How can an antibody grip a surface covered in charges and amides? Such groups are comfortable in water, so burying them generally pays only if the binder supplies new hydrogen bonds or opposite charges. This site on the HTH-type transcriptional regulator immR, from Bacillota, poses that problem, with a few nonpolar side chains mixed in.

The target sequence: MYKRIRDLREDRDLTQKNMGEILNCSQRIYSNYECGDVDIPTQILIKLAEFHNTSVDYLLDLTDDKRPYSRKRNSST

The starting antibody Fv: VH: QVQLVESGGGVVRPGRSLRLSCAASGFTISDHHMNWVRQAPGKGLEWVAYINKEDGDTYYRDSVKGRFTISRDDSKNTLYLQMNSLRTEDTAVYYCAREAIGTGSSWEDAYGLDVWGLGTTVTVSS VL: DIVMTQSPLSLSVTPGEPASISCRSSQSLLLVGNLNYLDWYLQKPGHSPQLLIYLASNRYSGVPDRFSGSGSGTEYTLKISRVEAEDVGVYYCMQNLQDLLTFGQGTKLEIK

Structure prediction before any mutation:
């Protein structure tokens, strides 16, 4: 189970159905991600980190620092 | 060894109620999303309802919403379908079906109705 | 609701020959990460349905490798490379991207 992903959702009073709507999938699909019953696709992890304003490392319990890292920008100068 | 066995079907008149049961063995029912799927005589498969494994949230096809209630009893390892205000169009074989879960290391493992019961027949006629 | 449309609705095949069944969805079943939320099921005469293919192309455990699934978005195909007598029955596609699951109308496969 991805406890931090669950905690972030619950802290905002969001349902698993709400998360499915945000990710454009069924609540069932989201539930399997949150519970760790399937591997989370990289693009979904990126969307979750952006939505919760945190890092993928925090979502995966690899750091205690909730703050997001600076994001890479697609700009040319 | 993994098995689902439905019971509680029968012949009833319109407007009556039935409760279907689905006894699970060889696995813990609360570890899986659980479904009811029906098949009218000579017709295709039709999904009816499911219950979420974690929080117990429920979803229904529109034609049964408000009349049918899916539930489970984790202490009995049993899924239920309470069917109220039955109509002739509810006549079908009712299957319970388990959703697969992954091992946690591969997203390829995780979906599909992988275990089905033998079905129980509900006939609604006057 | 996502409408699932199968073709053909009936198929008669000589043993040892290939078979192909199409499934079209009214909306894309592709989610980010290149996952297509489409299953295939077989219901043999007198039996409950059984899972053959999940996520469009993955064979379920114990399913012979003569079965293969392909497709993306709104169009999907189930192929049987060499039909055997035990493959007789009705084949269903099903989408599970949305909370309201929907099946195709079924394709009956018979042996000539």
């Amino acid at each position: 189970m991805y406890k931090r992903i669950r905690d972030l959702r619950e802290d905002r009073d969001l349902t698993q159905k709400n998360m499915g709507e945000i990710l454009n999938c069924s609540q069932r699909i989201y539930s399997n991600y949150e519970c760790g019953d399937v591997d989370i696709p990289t693009q979904i992890l990126i969307k979750l980190a952006e939505f919760h304003n945190t890092s993928v490392d925090y979502l995966l319990d690899l750091t205690d620092d909730k703050r997001p890292y600076s994001r890479k920008r697609n700009s040319s100068t | 060894q993994v098995q689902l066995v439905e019971s509680g079907g029968g012949v009833v008149r319109p407007g009556r109620s039935l409760r279907l049961s689905c006894a699970a063995s060889g696995f813990t029912i609360s570890d899986h999303h659980m479904n009811w799927v029906r098949q009218a005589p000579g017709k295709g498969l039709e999904w009816v309802a499911y219950i979420n494994k974690e929080d117990g949230d429920t979803y229904y096809r529109d034609s049964v919403k408000g009349r049918f209630t899916i539930s489970r009893d984790d202490s009995k390892n049993t899924l239920y379908l309470q069917m109220n205000s039955l109509r002739t169009e509810d006549t079908a074989v009712y299957y319970c079906a388990r959703e697969a879960i992954g091992t946690g290391s591969s997203w390829e493992d995780a979906y599909g109705l992988d275990v089905w019961g033998l079905g129980t027949t509900v006939t609604v006629s006057s | 609701d996502i409408v699932m449309t199968q073709s053909p609705l009936s198929l008669s095949v000589t043993p040892g020959e290939p078979a192909s069944i199409s499934c079209r969805s009214s909306q894309s079943l592709l989610l980010v990460g290149n996952l297509n939320y489409l299953d295939w099921y077989l219901q043999k005469p007198g039996h409950s349905p059984q899972l053959l293919i999940y996520l469009a192309s993955n064979r379920y455990s114990g399913v012979p490798d003569r079965f293969s699934g392909s497709g993306s978005g709104t169009e999907y195909t189930l192929k049987i490379s060499r039909v055997e007598a035990e493959d007789v029955g009705v084949y269903y596609c099903m989408q599970n991207l949305q909370d309201l699951l929907t099946f195709g109308q079924g394709t009956k496969l018979e042996i000539k």

All structures and binding outcomes here come from a predictive model, and none is measured. Numbering runs sequentially along each chain. Antibody residues are marked heavy or light, and each mutant is made from and compared with the template, the best design so far.

What happens with heavy Ala110Met + light Asn96His + light Leu100Lys? The modelled interaction is about the same, and the start remains the template. Heavy Met110 loses alanine's contact with target Val38, light His96 loses a backbone hydrogen bond to target Arg28, and light 100 has no lasting contact either way. New hydrogen bonds elsewhere may offset the losses.

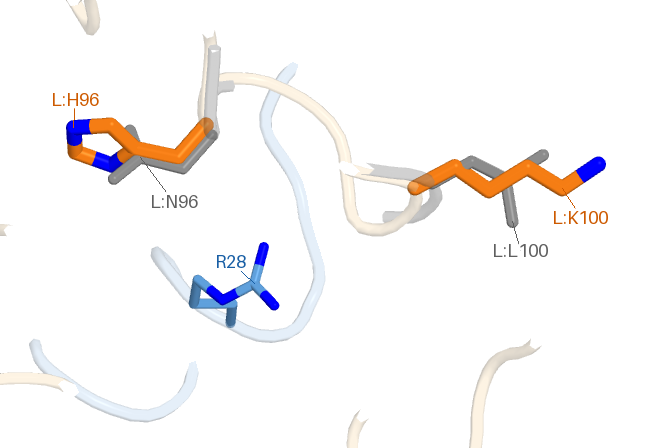
Light Asn96His + light Leu100Lys with target Arg28; in close-ups, old side chains are gray, new ones orange and target residues blue. The close-ups each come from a single predicted structure, whose polar contacts are dashed; only those that persist from model to model count as bonds in the text.

What does heavy Asp57Thr do in CDR-H2? It is expected to help, and this mutant becomes the template. Aspartate makes no stable contact, whereas threonine rests against target Gln27, whose hydrogen-bond partners also shift. A small, neutral, branched side chain probably lies against that glutamine more easily than a strongly hydrated carboxylate.

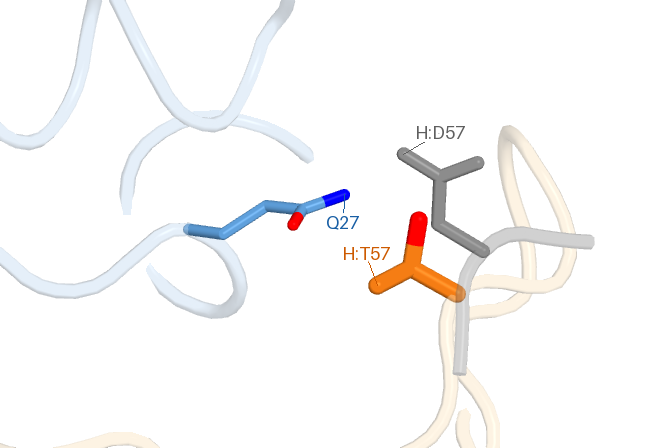
Heavy Asp57Thr with target Gln27.

How does a charge reversal in CDR-L3, light Asp99Arg, fare? The calculation disfavors it. Aspartate sits against target Ser26 and hydrogen-bonds to the backbone of target Gln27 and Arg28. The arginine cannot be placed reliably, but its side chain would be unable to accept those bonds, and nearby target Lys17 may repel it.

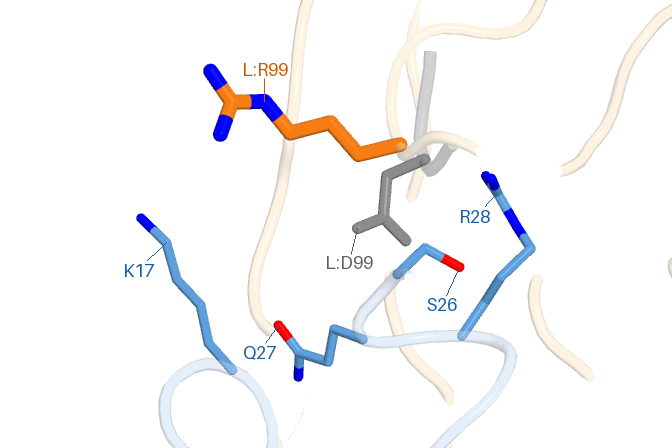
Light Asp99Arg with target Lys17, Ser26, Gln27 and Arg28.

Does exchanging one base for another, heavy Lys53Arg, matter in CDR-H2? Predicted binding is essentially unchanged, so lysine stays. Both residues hydrogen-bond to target Asn32 and form a salt bridge with target Asp37, suggesting that either positive donor serves.

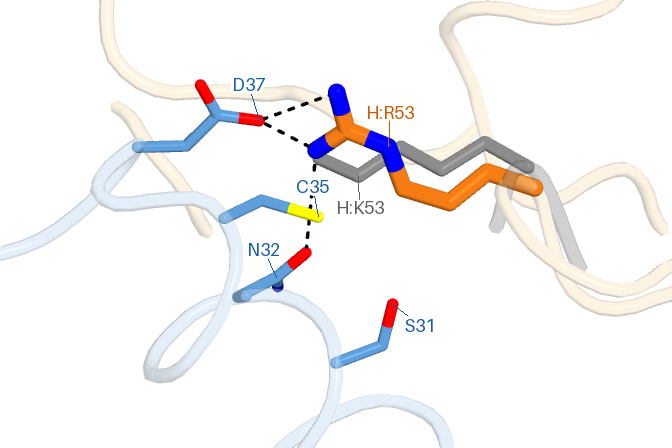
Heavy Lys53Arg with target Ser31, Asn32, Cys35 and Asp37.

What about light Asp99Leu, similar in shape but nonpolar? This mutant is expected to be a much weaker binder. Its modelled placement is uncertain, so the new contacts are unknown. Plausibly, leucine leaves the backbone of target Gln27 and Arg28 without the acceptor that aspartate provides.

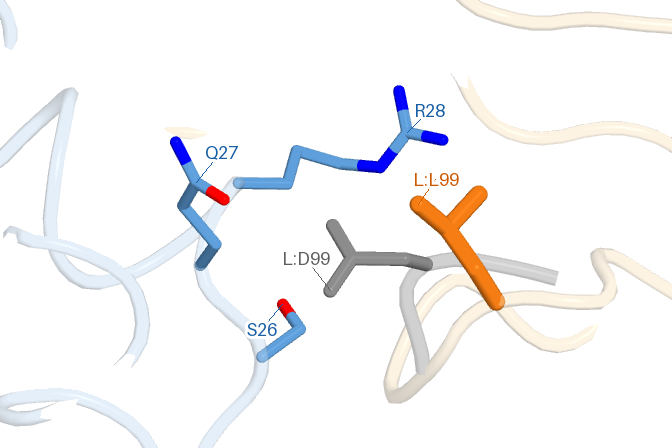
Light Asp99Leu, laid onto the template's pose, with target Ser26, Gln27 and Arg28.

How does the site respond to another acid in CDR-L3, light Leu97Glu? The modelled interaction gets weaker. The leucine's backbone hydrogen-bonds to target Ser26, while glutamate only grazes target Ser26 and Ile29. Its preference for water may disturb the loop, which would explain how a side-chain swap costs a main-chain bond.

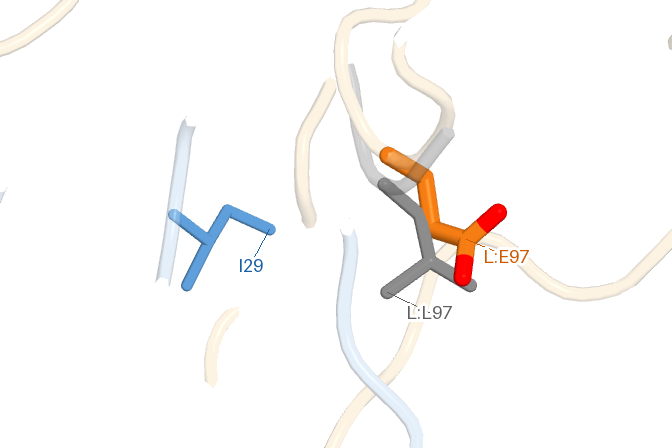
Light Leu97Glu with target Ile29.

What comes of heavy Ala110Leu in CDR-H3? It is strongly favored by the calculation and joins the template. Its own contacts do not explain this: alanine brushes target Asp37 and Val38, and leucine just brushes the valine. However, heavy Gly104 gains main-chain hydrogen bonds with target Gly36 and Asp37, so leucine may act by settling the loop's shape.

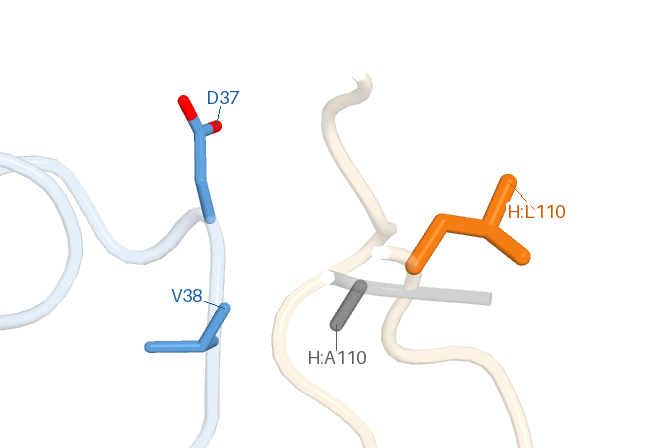
Heavy Ala110Leu with target Asp37 and Val38.

Where does heavy Thr57Asp + heavy Leu110Met + light Leu31Phe lead? The combination is computed to be very unfavorable. Heavy 57 lets go of target Gln27, heavy 110 loses its faint touch on target Val38, and light 31 in CDR-L1 moves from target Ile29 to Cys25. Removing two earlier gains could account for the result, so the phenylalanine cannot be judged separately.

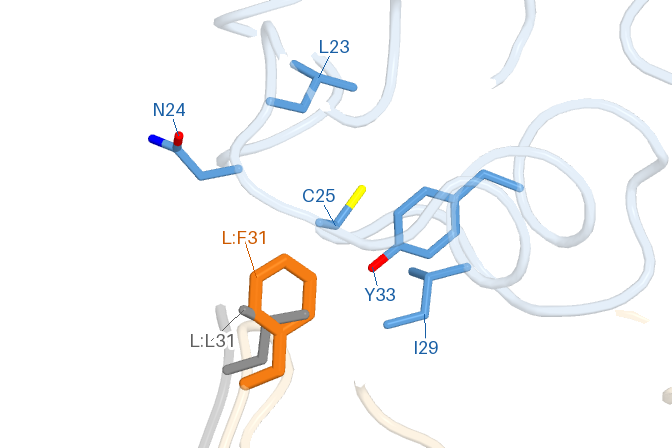
Light Leu31Phe with target Leu23, Asn24, Cys25, Ile29 and Tyr33.

What if an acid in CDR-H3 becomes its amide, as in heavy Glu99Gln? The modelled interaction gets much weaker. Glutamine still lies against target Arg28, but glutamate's salt bridge to it is gone. Because the two side chains are nearly the same size, the comparison points to charge as the important property.

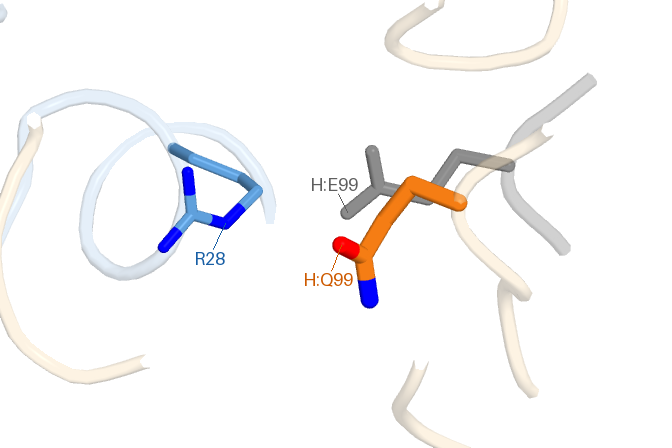
Heavy Glu99Gln with target Arg28.

How does heavy Glu54Asp + light Gly33Glu + light Tyr37Phe compare? It is expected to be a stronger binder, and all three swaps enter the template. The shorter acid in CDR-H2 keeps the salt bridge to target Arg6 and the hydrogen bond to target Gln16, though it remains near the like charge of target Glu34. In CDR-L1, light Glu33 meets target Gln43 where glycine only skims target Pro41, and light Phe37 keeps the ring's contact with target Ile29. No swap can be credited alone.

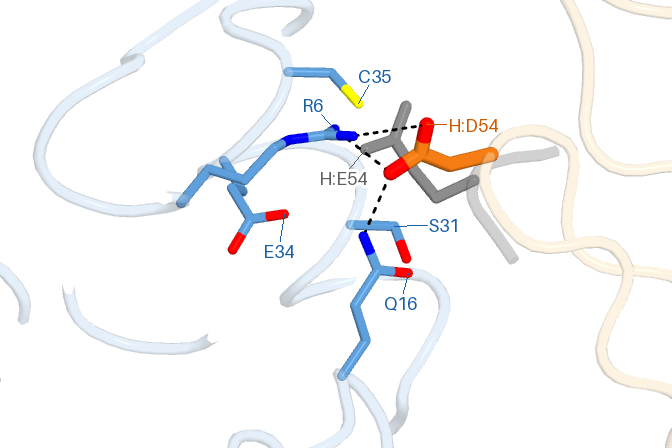
Heavy Glu54Asp with target Arg6, Gln16, Ser31, Glu34 and Cys35.

What is the effect of heavy Asn52Pro + heavy Asp54Ala + heavy Tyr111Phe? Together they are expected to hurt greatly. Proline gives up asparagine's hydrogen bond to target Ser31, and alanine loses the links to target Arg6, Gln16 and Cys35. Heavy 111 still contacts target Val38, so the stripped polar groups of CDR-H2 seem the likelier cause.

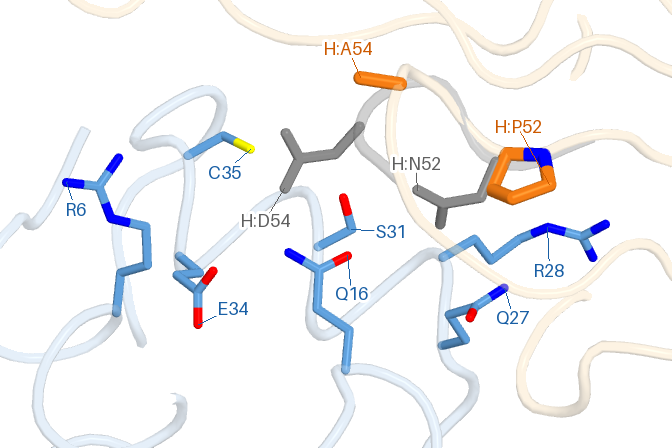
Heavy Asn52Pro + heavy Asp54Ala with target Arg6, Gln16, Gln27, Arg28, Ser31, Glu34 and Cys35.

What does a small polar residue do, in light Asp99Ser? It is disfavored by the calculation. Serine makes only glancing contact with target Ser26, Gln27 and Arg28, and aspartate's hydrogen bond to the target backbone disappears. Alongside the arginine and leucine results, this suggests a need for the carboxylate itself.

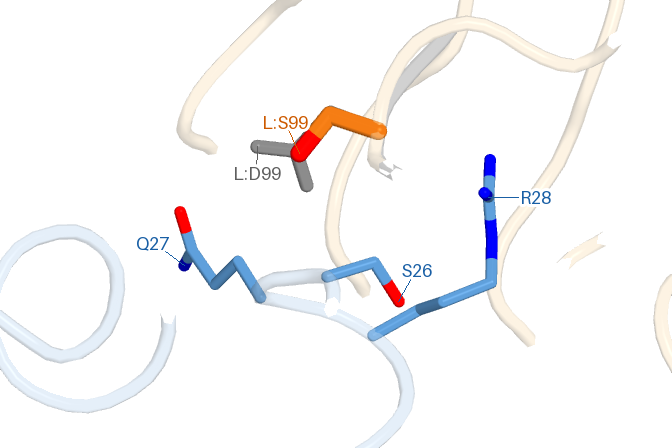
Light Asp99Ser with target Ser26, Gln27 and Arg28.

Does heavy His33Asn in CDR-H1 change anything? Computed binding stays about level, and histidine is kept. It hydrogen-bonds to target Asn32 and the backbone of target Arg28, whereas asparagine hardly reaches either. The contacts do not explain this tolerance.

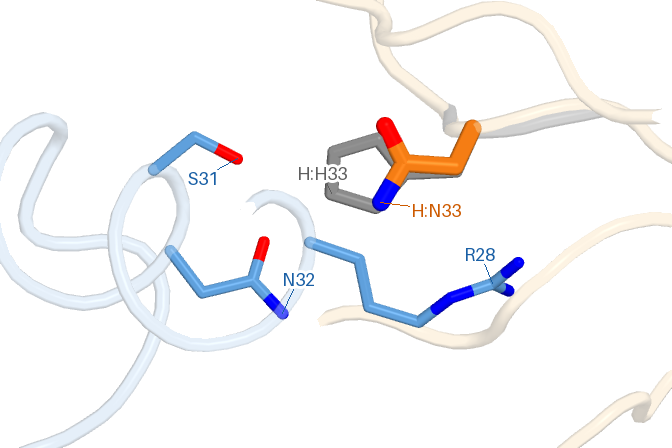
Heavy His33Asn with target Arg28, Ser31 and Asn32.

What follows from removing a CDR-H3 side chain with heavy Asp109Gly? The swap is computed to be roughly neutral, and the template stands. Aspartate lies against target Val38 and hydrogen-bonds to the backbone of target Asp39, while glycine only grazes the valine. Removing a negative charge beside an acidic stretch may compensate.

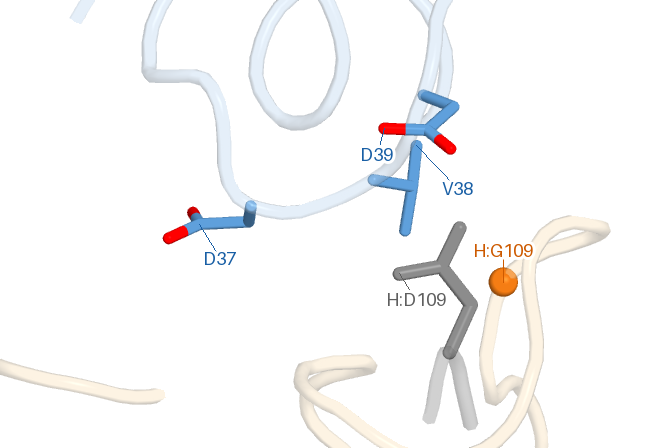
Heavy Asp109Gly with target Asp37, Val38 and Asp39.

How does heavy Glu99Val + heavy Ile101Tyr + light Leu101Trp perform? This mutant is expected to be a weaker binder. Heavy 101 stays against target Asp37 and the other two stay against target Arg28, but the salt bridge from heavy 99 vanishes. That fits the glutamine result, although the larger rings may also contribute.

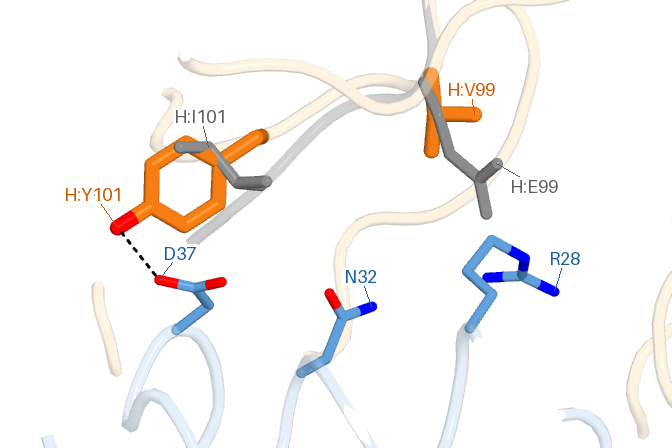
Heavy Glu99Val + heavy Ile101Tyr with target Arg28, Asn32 and Asp37.

And heavy Ser106Thr + light Leu35Ile + light Leu101Tyr? The set is computed to be unfavorable. Heavy 106 loses a slight contact with target Asp39, light 35 stays on target Pro41, and tyrosine adds a hydrogen bond to target Arg28. Meanwhile heavy His33 and Asn52 lose hydrogen bonds, perhaps because the ring crowds the arginine's surroundings, though the cause is not isolated.

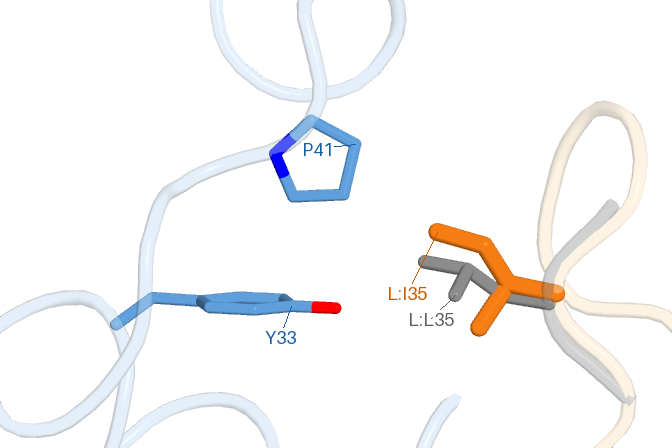
Light Leu35Ile with target Tyr33 and Pro41.

What does the calculation make of light Glu33Leu? It has no clear preference, so glutamate remains. Leucine gives up the contact with target Gln43, which suggests that this CDR-L1 contact contributes little.

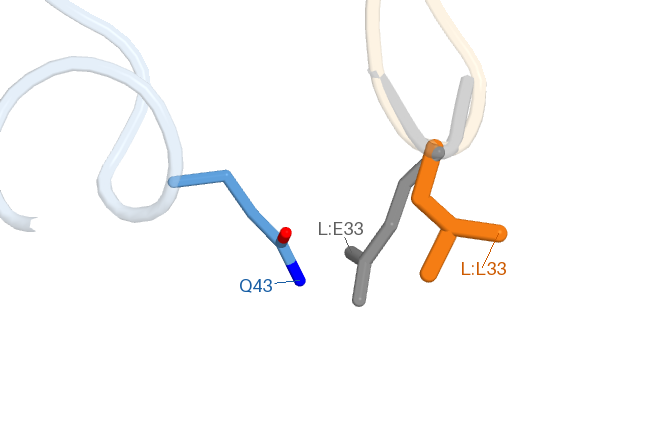
Light Glu33Leu with target Gln43.

What happens when heavy Asn35Asp adds a charge to CDR-H1? The modelled interaction holds about steady, and asparagine stays. A hydrogen bond to target Arg28 becomes a salt bridge. With heavy Glu99 already paired to that arginine, the extra attraction may only repay the cost of taking another acid out of water.

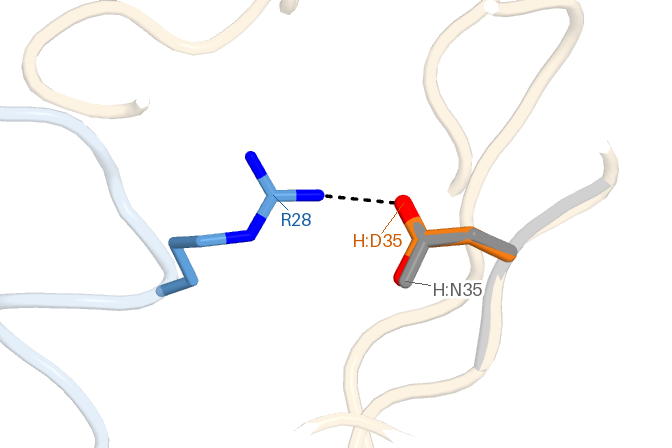
Heavy Asn35Asp with target Arg28.

The best design overall carries heavy Glu54Asp + heavy Asp57Thr + heavy Ala110Leu + light Gly33Glu + light Tyr37Phe. It is expected to be a much stronger binder than the start, and its interface is predicted with confidence.

Its sequence: VH: QVQLVESGGGVVRPGRSLRLSCAASGFTISDHHMNWVRQAPGKGLEWVAYINKDDGTTYYRDSVKGRFTISRDDSKNTLYLQMNSLRTEDTAVYYCAREAIGTGSSWEDLYGLDVWGLGTTVTVSS VL: DIVMTQSPLSLSVTPGEPASISCRSSQSLLLVENLNFLDWYLQKPGHSPQLLIYLASNRYSGVPDRFSGSGSGTEYTLKISRVEAEDVGVYYCMQNLQDLLTFGQGTKLEIK

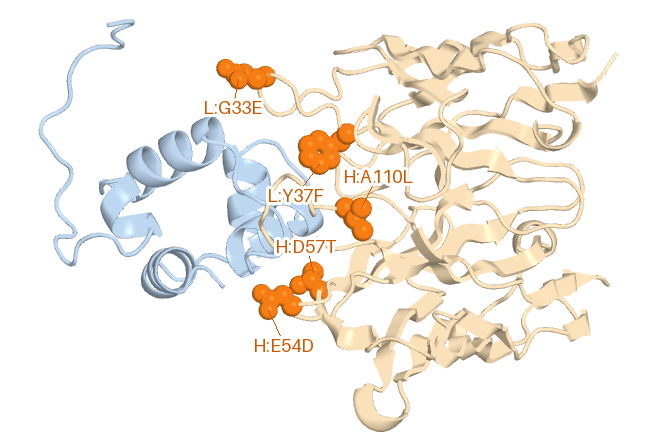
The whole final complex, with the target pale blue, the binder pale orange and side chains that differ from the start as orange spheres.

What, then, does this target want? The predictions favor well-placed acids: glutamate at heavy 99 against target Arg28, and aspartate at light 99 against the backbone of target Gln27. In CDR-H2 they favor threonine at heavy 57 and accept lysine or arginine at heavy 53, facing target Asp37. Combined swaps also support asparagine at heavy 52 and an acid at heavy 54, facing target Arg6.

Around these polar contacts, the predictions favor leucine at heavy 110, possibly to help CDR-H3 pair with the target backbone, and leucine over glutamate at light 97. Nonpolar CDR-L1 residues cover target Cys25, Ile29, Pro41 and Ile44, while heavy 33, 35 and 109 and light 33 tolerate the single swaps tried. The calculations argue against replacing the acid at either position 99, against stripping CDR-H2 of its polar groups and, less certainly, against a large ring at light 101 beside target Arg28.